Client: What is the target, and where does the binder sit on it?

Consultant: It is a GRAM domain-containing protein from Actinomycetes. The site is a largely hydrophobic surface of strands and loops, bordered by arginines and the target's first helix. All structures and binding outcomes here are a model's predictions, with nothing measured.

Client: Here is the target: MSELRERAARSGLAPGEQVLRYASVVPARSAKGLGVNLGGVVANQVMGRVGASGGGQGSVASQMPRTSGALLLRVTDRRVGLVEPLDGTPVWEVPRSWVARIERRPRLQLMARFRVHYADGSWLAFLTFRRRTVEEFRSVLG

And the starting 80-residue minibinder: DSIERGMAIAKNLAKAMKDPKIKKRLEELLRLAEASYKAGDYADAIDLIEVAGLTFFANPHLTKDTTPGFIEMERILDDN

Predicted complex (target, then binder):
């Protein structure tokens, strides 16, 4: 039984709110060490300005605060957002209805990549280790 | 055991981390992963190894010495 991770994932939920999926991610905007590697791989992984987020000032994506390190992306029947990975302290969450879909992105050299698209056309990019994590988020968000 | 190998890799990544704040974070994550493994909570152990790997990756410390272990960790996590 996975108690530590389940407790973090259930932190701060309303009565009756159900967790649909969670997994550890790094927001691409926050990944300063991406692709510090041998050869030219650095450029592919730290294209963060072009591939980290989309949408203008005032968009849903622009509201995400600056973060560091790994976070837990949590999807519930009511909301979608980022919480701290060990204790589930909310970092930034939006209503589930504000999320339009998950877009799987091609793997570059390392890591699985995906975008969370919001209803206003903005989006945020994330990285994680496991390819199945991306498909699991798609199964619950579209 | 791939979980034990993942923890061994995380230990080496923590040893290689030069930022002391991040190093302490990696060591804490490894301690929690080892405790989960000993308790039979293998899903927690795997998830904590993943948090450690992501924490390492988010910082600019992939080098010639750490890249092979990191690639192996990615394979382990992707297979689990």
């Amino acid at each position: 039984m996975s108690e530590l991770r389940e407790r973090a994932a259930r932190s701060g939920l309303a009565p009756g709110e159900q967790v649909l999926r969670y997994a550890s991610v790094v927001p691409a905007r926050s990944a300063k060490g991406l692709g510090v590697n041998l050869g030219g791989v650095v450029a592919n992984q730290v294209m963060g300005r072009v591939g980290a987020s989309g949408g203008g000032q005032g968009s849903v994506a622009s509201q995400m605060p600056r973060t560091s390190g790994a976070l837990l992306l949590r999807v519930t029947d009511r909301r979608v957002g980022l919480v701290e990975p060990l204790d589930g302290t909310p970092v930034w969450e939006v209503p589930r209805s504000w999320v339009a879909r998950i877009e799987r992105r091609p793997r570059l050299q390392l890591m699985a990549r995906f975008r969370v698209h919001y209803a206003d056309g903005s989006w945020l990019a994330f990285l994680t280790f496991r390819r199945r994590t991306v498909e699991e988020f798609r199964s619950v968000l579209g | 055991d791939s979980i034990e190998r993942g923890m061994a890799i995380a230990k080496n990544l923590a040893k290689a981390m030069k930022d002391p704040k991040i190093k302490k974070r990696l060591e804490e994550l490894l301690r929690l992963a080892e405790a989960s493994y000993k308790a039979g909570d293998y899903a927690d152990a795997i998830d904590l190894i993943e948090v450690a790997g992501l924490t390492f990756f988010a910082n600019p410390h992939l080098t010639k010495d750490t890249t092979p272990g990191f690639i192996e960790m990615e394979r382990i996590l992707d297979d689990n």

The best design so far is our baseline. Binder D44 hydrogen-bonds to target S2 and the backbone of E3 through R5, while binder F70 rests against target L110, M111 and F129. Is D44K with F70R harmful or helpful to the complex?

Consultant: Very harmful, by prediction. The pose shifts, K44 touches only target L4, and R70 leaves M111 and lies near R107. Losing the helix-capping aspartate and bringing like charges together could both hurt, but their shares can't be separated.

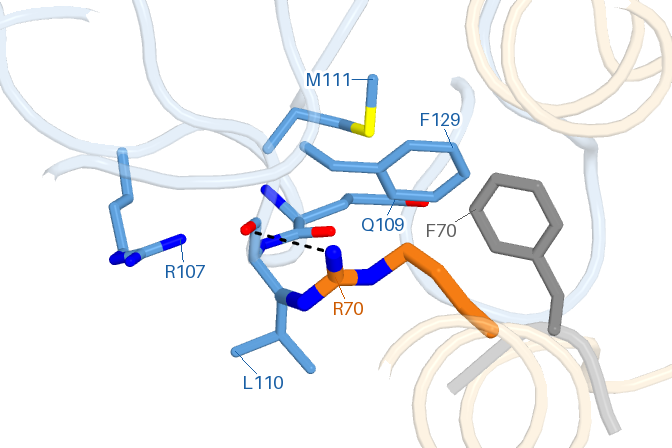
F70R near target R107, L110, M111 and F129, with the old side chain gray, the new one orange and the target's residues blue. The close-ups each come from a single predicted structure, whose polar contacts are dashed; the description keeps to bonds found in a majority of the models.

Client: Binder N80, the terminal residue, hydrogen-bonds through its backbone to target R132. With N80W, would the complex be more or less stable?

Consultant: Less stable, as modelled. That bond survives, but binder D47 loses its salt bridge to target R130, and binder E74 its bond to the M111 backbone. The tryptophan's own contacts don't explain the drop.

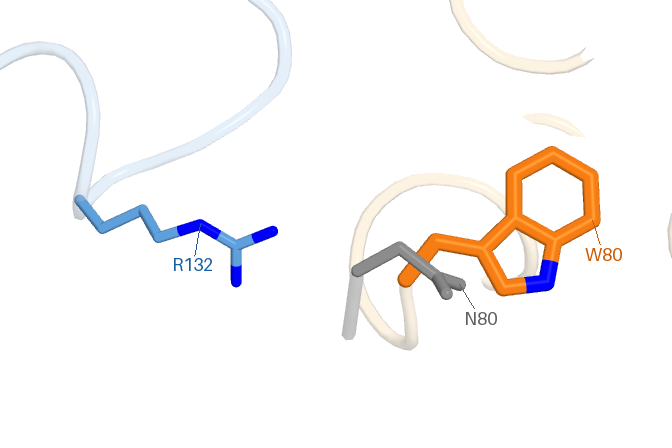
N80W beside target R132.

Client: Binder P60, in a loop, touches target G33, and F70 covers the L110, M111 and F129 patch. Does P60L with F70A compromise binding relative to the baseline?

Consultant: Yes, predicted binding suffers badly. L60 only grazes target K32 and G33, and A70 hardly reaches L110. Uncovering the hydrophobic patch is a plausible cause, though the loop mutation may contribute.

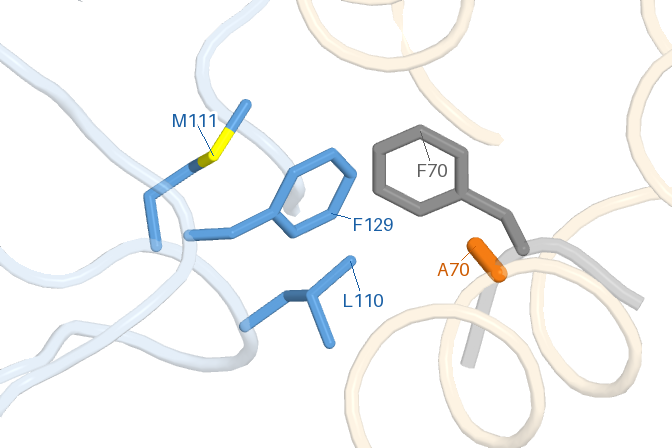
F70A with target L110, M111 and F129.

Client: In binder helix 4, E74 forms a salt bridge with target R107 and contacts L110, M111 and F129, while L77 leans on F129. Gain, loss or no change from E74W with L77F?

Consultant: Essentially no predicted change, so the baseline stays. W74 gives up the bridge but still covers target L110 and F129, F77 reaches R130, and binder D78 now pairs with R107. These gains may offset the loss.

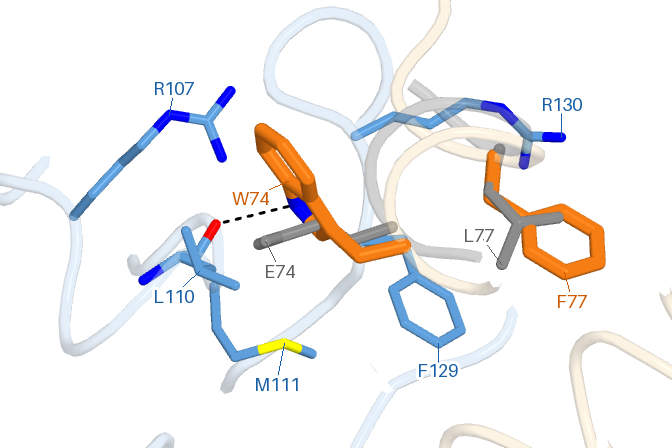
E74W and L77F with target R107, L110, F129 and R130.

Client: Binder F57, in helix 3, sits against target L34 and M111. How would binding shift with F57L?

Consultant: It is expected to weaken. Leucine touches the same residues, but probably fills the space less fully than the aromatic ring.

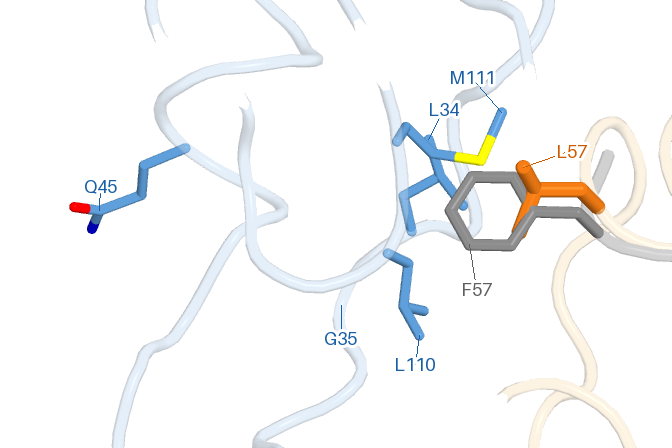
F57L near target L34, L110 and M111.

Client: Binder E50, also in helix 3, pairs with target R130, hydrogen-bonds to T128 and touches F129. Is E50R harmful or helpful?

Consultant: Very harmful in the prediction, which gives no reliable placement for the binder and so no new contacts to interpret. Repulsion from target R5 and R130 is a reasonable guess.

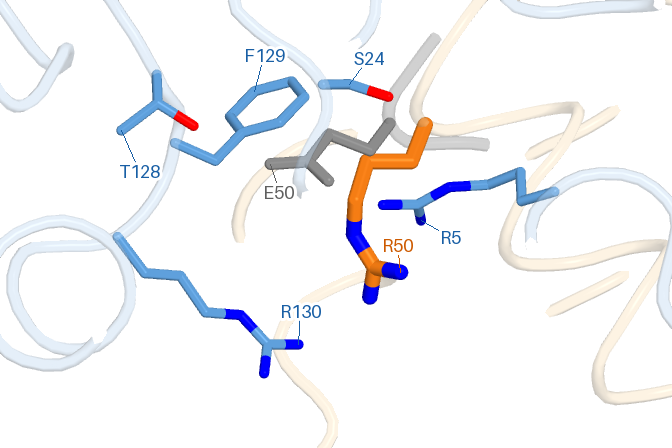
E50R with target R5, T128, F129 and R130.

Client: Back to binder F70, in helix 4, on target L110, M111 and F129. With F70W alone, would the complex be more or less stable?

Consultant: Far less stable, as computed. Tryptophan keeps those partners, yet other binder residues lose links to target R130, V25 and the M111 backbone. The larger ring may keep the rest of the interface from seating.

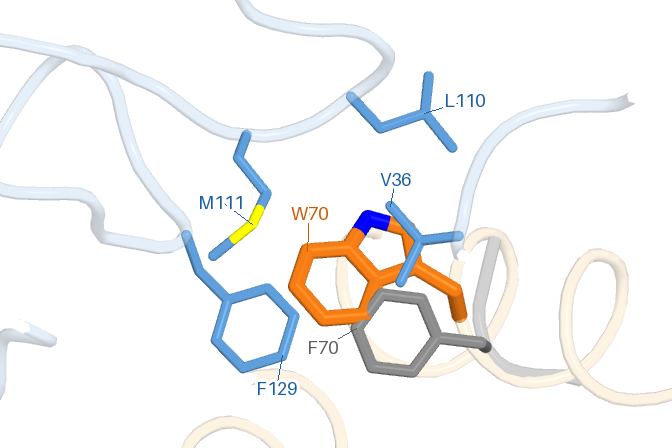
F70W with target V36, L110, M111 and F129.

Client: Binder R25, in helix 2, just brushes target P85 and L86, and P60 lies against G33. Does R25K with P60D compromise binding?

Consultant: No, it's a predicted improvement and becomes the baseline. K25 has no lasting target contact and D60 only skims K32 and G33, but binder L62 gains a backbone hydrogen bond with target N37. Removing proline may let the loop settle, though neither mutation is tested alone.

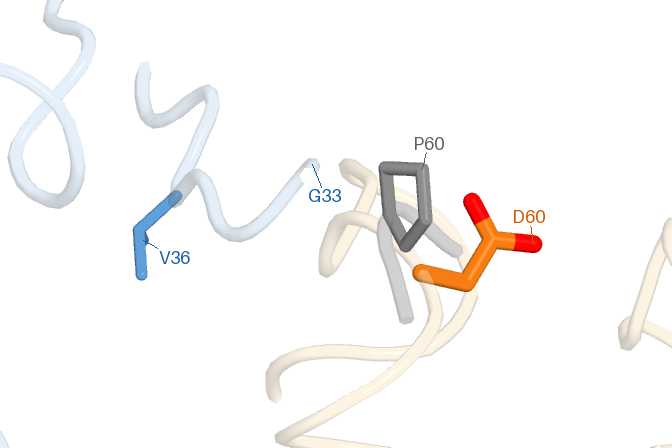
P60D near target G33 and V36.

Client: Binder I46, in helix 3, scarcely meets target R130. D78, in helix 4, holds target R131 by a salt bridge and a hydrogen bond to its backbone. Gain, loss or no change from I46D with D78E?

Consultant: No real change is predicted, and neither is kept. D46 pairs with R130 and E78 retains R131, while binder N80 loses target R132. An extra salt bridge may earn little where water competes for the charges.

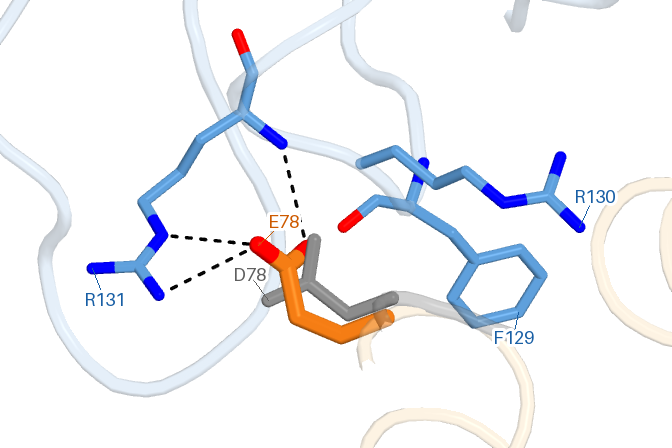
D78E with target F129, R130 and R131.

Client: In this baseline, binder E50 pairs with target R5 and R130 and touches F129. How would binding shift with E50D?

Consultant: It is expected to stay about the same, so E50 remains. The shorter aspartate loses the bridges and only grazes target S24 and F129. Together with E50R, this suggests that avoiding a bulky positive residue matters more than making those bridges.

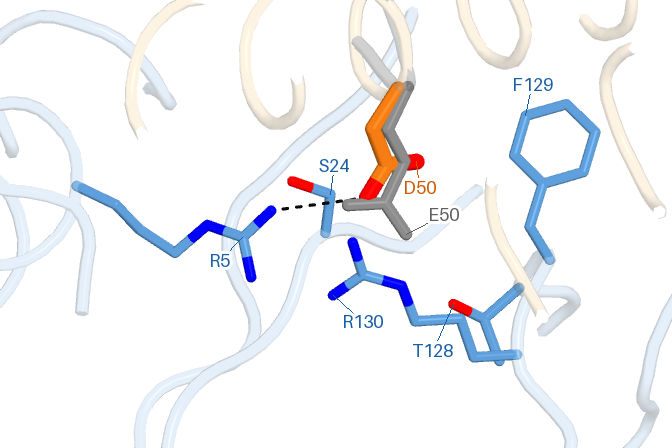
E50D with target R5, S24, F129 and R130.

Client: Binder L77 touches target F129, and its backbone hydrogen-bonds to R130. Is L77V harmful or helpful?

Consultant: Helpful, by prediction, and it joins the baseline. Valine keeps those contacts and also nestles against R130, while binder M73 reaches F129 and E50 regains target T128. A smaller hydrophobic side chain may let helix 4 sit closer.

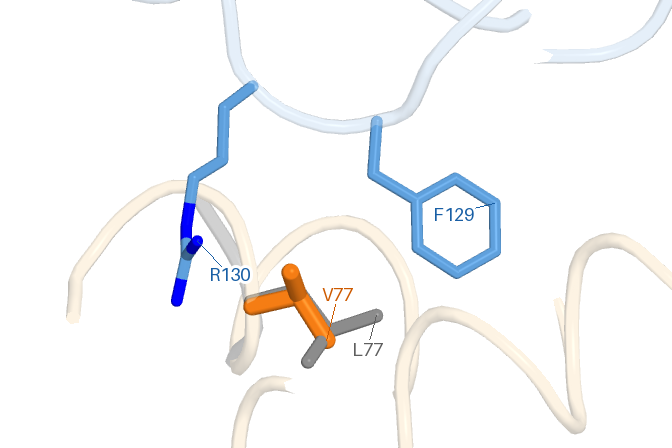
L77V beside target F129 and R130.

Client: Binder L32, in helix 2, rests on target L86, and A43, in helix 3, lightly brushes S2. With L32K and A43K, would the complex be more or less stable?

Consultant: About equally stable in the model, so the baseline holds. K32 still touches L86, presumably through its hydrocarbon stem. K43 meets S2 but approaches the positive R130, and those effects may cancel.

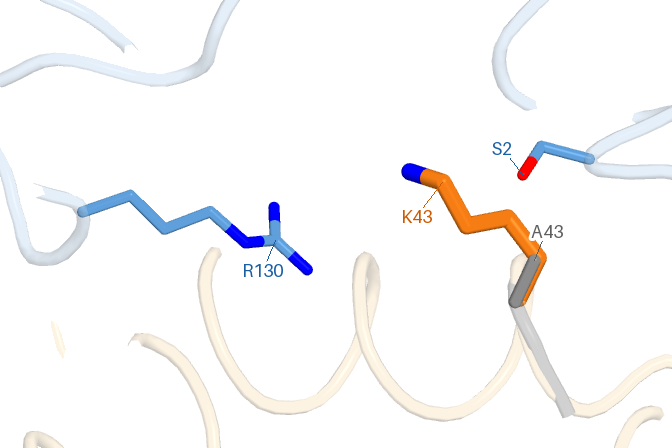
A43K with target S2 and R130.

Client: Binder V77 lies against target F129 and R130, while D78 touches R130 and holds R131. Does V77D with D78Y compromise binding?

Consultant: Yes, severely, according to the prediction. D77 makes no persistent contact, and Y78 loses R131 and hardly reaches R130. A charge probably suits the F129 ring poorly, and tyrosine may fit badly next door, but either could dominate.

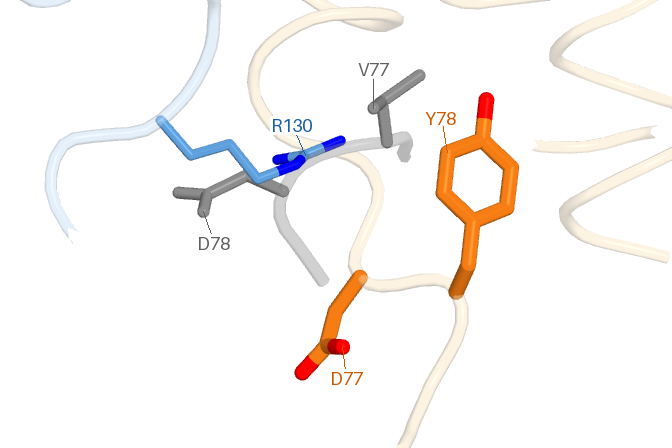
V77D and D78Y near target R130, with the old binder laid onto the new pose.

Client: Binder D60 has only glancing contact with target K32 and G33. Gain, loss or no change from D60S?

Consultant: No appreciable change is computed, and D60 stays. S60 makes a backbone-to-backbone hydrogen bond with G33. The loop apparently doesn't need a negative charge here.

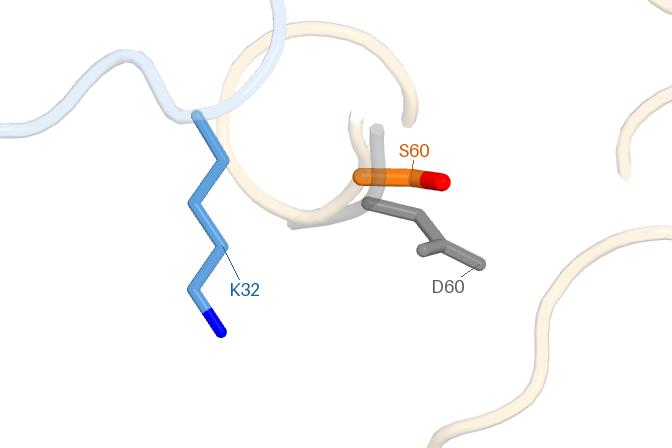
D60S beside target K32.

Client: Binder D78 has its salt bridge to target R131, a bond to that residue's backbone, and contact with R130. How would binding shift with D78N?

Consultant: Probably very little, the model suggests, so D78 stays. Asparagine loses the bridge but hydrogen-bonds to the backbone of target F129 and R131. As glutamate is also tolerated, hydrogen bonding to the backbone seems to matter more than charge.

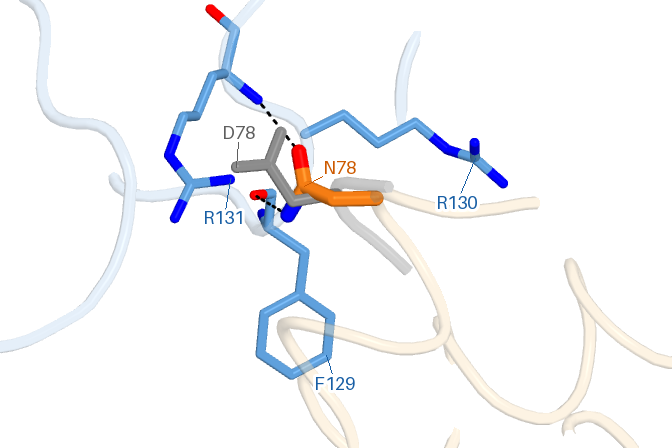
D78N with target F129, R130 and R131.

Client: In binder helix 3, D47 hydrogen-bonds to target S2, touches R5 and pairs with R130, while A58 sits on target V26 and G69. Is D47Y with A58K harmful or helpful?

Consultant: Helpful, as predicted, and both are kept. Y47 trades the salt bridge for packing against target S2, L4, R5, L72 and P85, with a hydrogen bond to the P85 backbone. K58 runs along target V26, A31, S68 and G69, and hydrogen-bonds to T67 and the backbones of R29 and K32. Each appears to fill spare room with a nonpolar body and a polar tip, though neither can be credited alone.

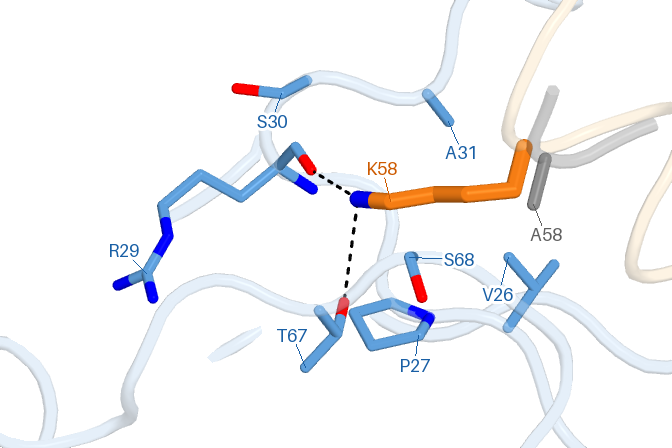
A58K with target V26, R29, A31, T67 and S68.

Client: Which design is best overall?

Consultant: The one carrying R25K, D47Y, A58K, P60D and L77V. It is predicted to bind far better than the start, with a confidently modelled interface. Its sequence is: DSIERGMAIAKNLAKAMKDPKIKKKLEELLRLAEASYKAGDYADAIYLIEVAGLTFFKNDHLTKDTTPGFIEMERIVDDN

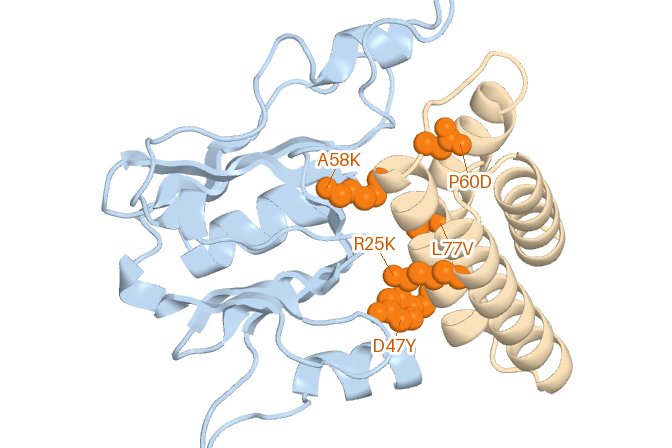
The whole final complex, with the target pale blue, the binder pale orange and the side chains that differ from the start as orange spheres.

Client: So what does this target want from a binder?

Consultant: The predictions favor a hydrophobic face on binder helices 3 and 4, with L54 over the target's S24 to V26 strand. Size matters on that face. Phenylalanine beats leucine at binder position 57 and tryptophan at 70, both beside target M111, while valine beats leucine at 77, against target F129. Tyrosine at 47 and lysine at 58 are favored as a pair, adding packing and hydrogen bonds.

Around that core, they favor polar binder residues that bond to the target's backbone: aspartate at 44, and aspartate, glutamate or asparagine at 78. Either acid serves at 50, and aspartate or serine at 60. Several individual salt bridges look dispensable.

They argue against arginine at binder position 50, leucine at 57 and tryptophan at 70 or 80. On the less certain evidence of paired mutations, they also disfavor lysine at 44, arginine or alanine at 70, and aspartate at 77 with tyrosine at 78.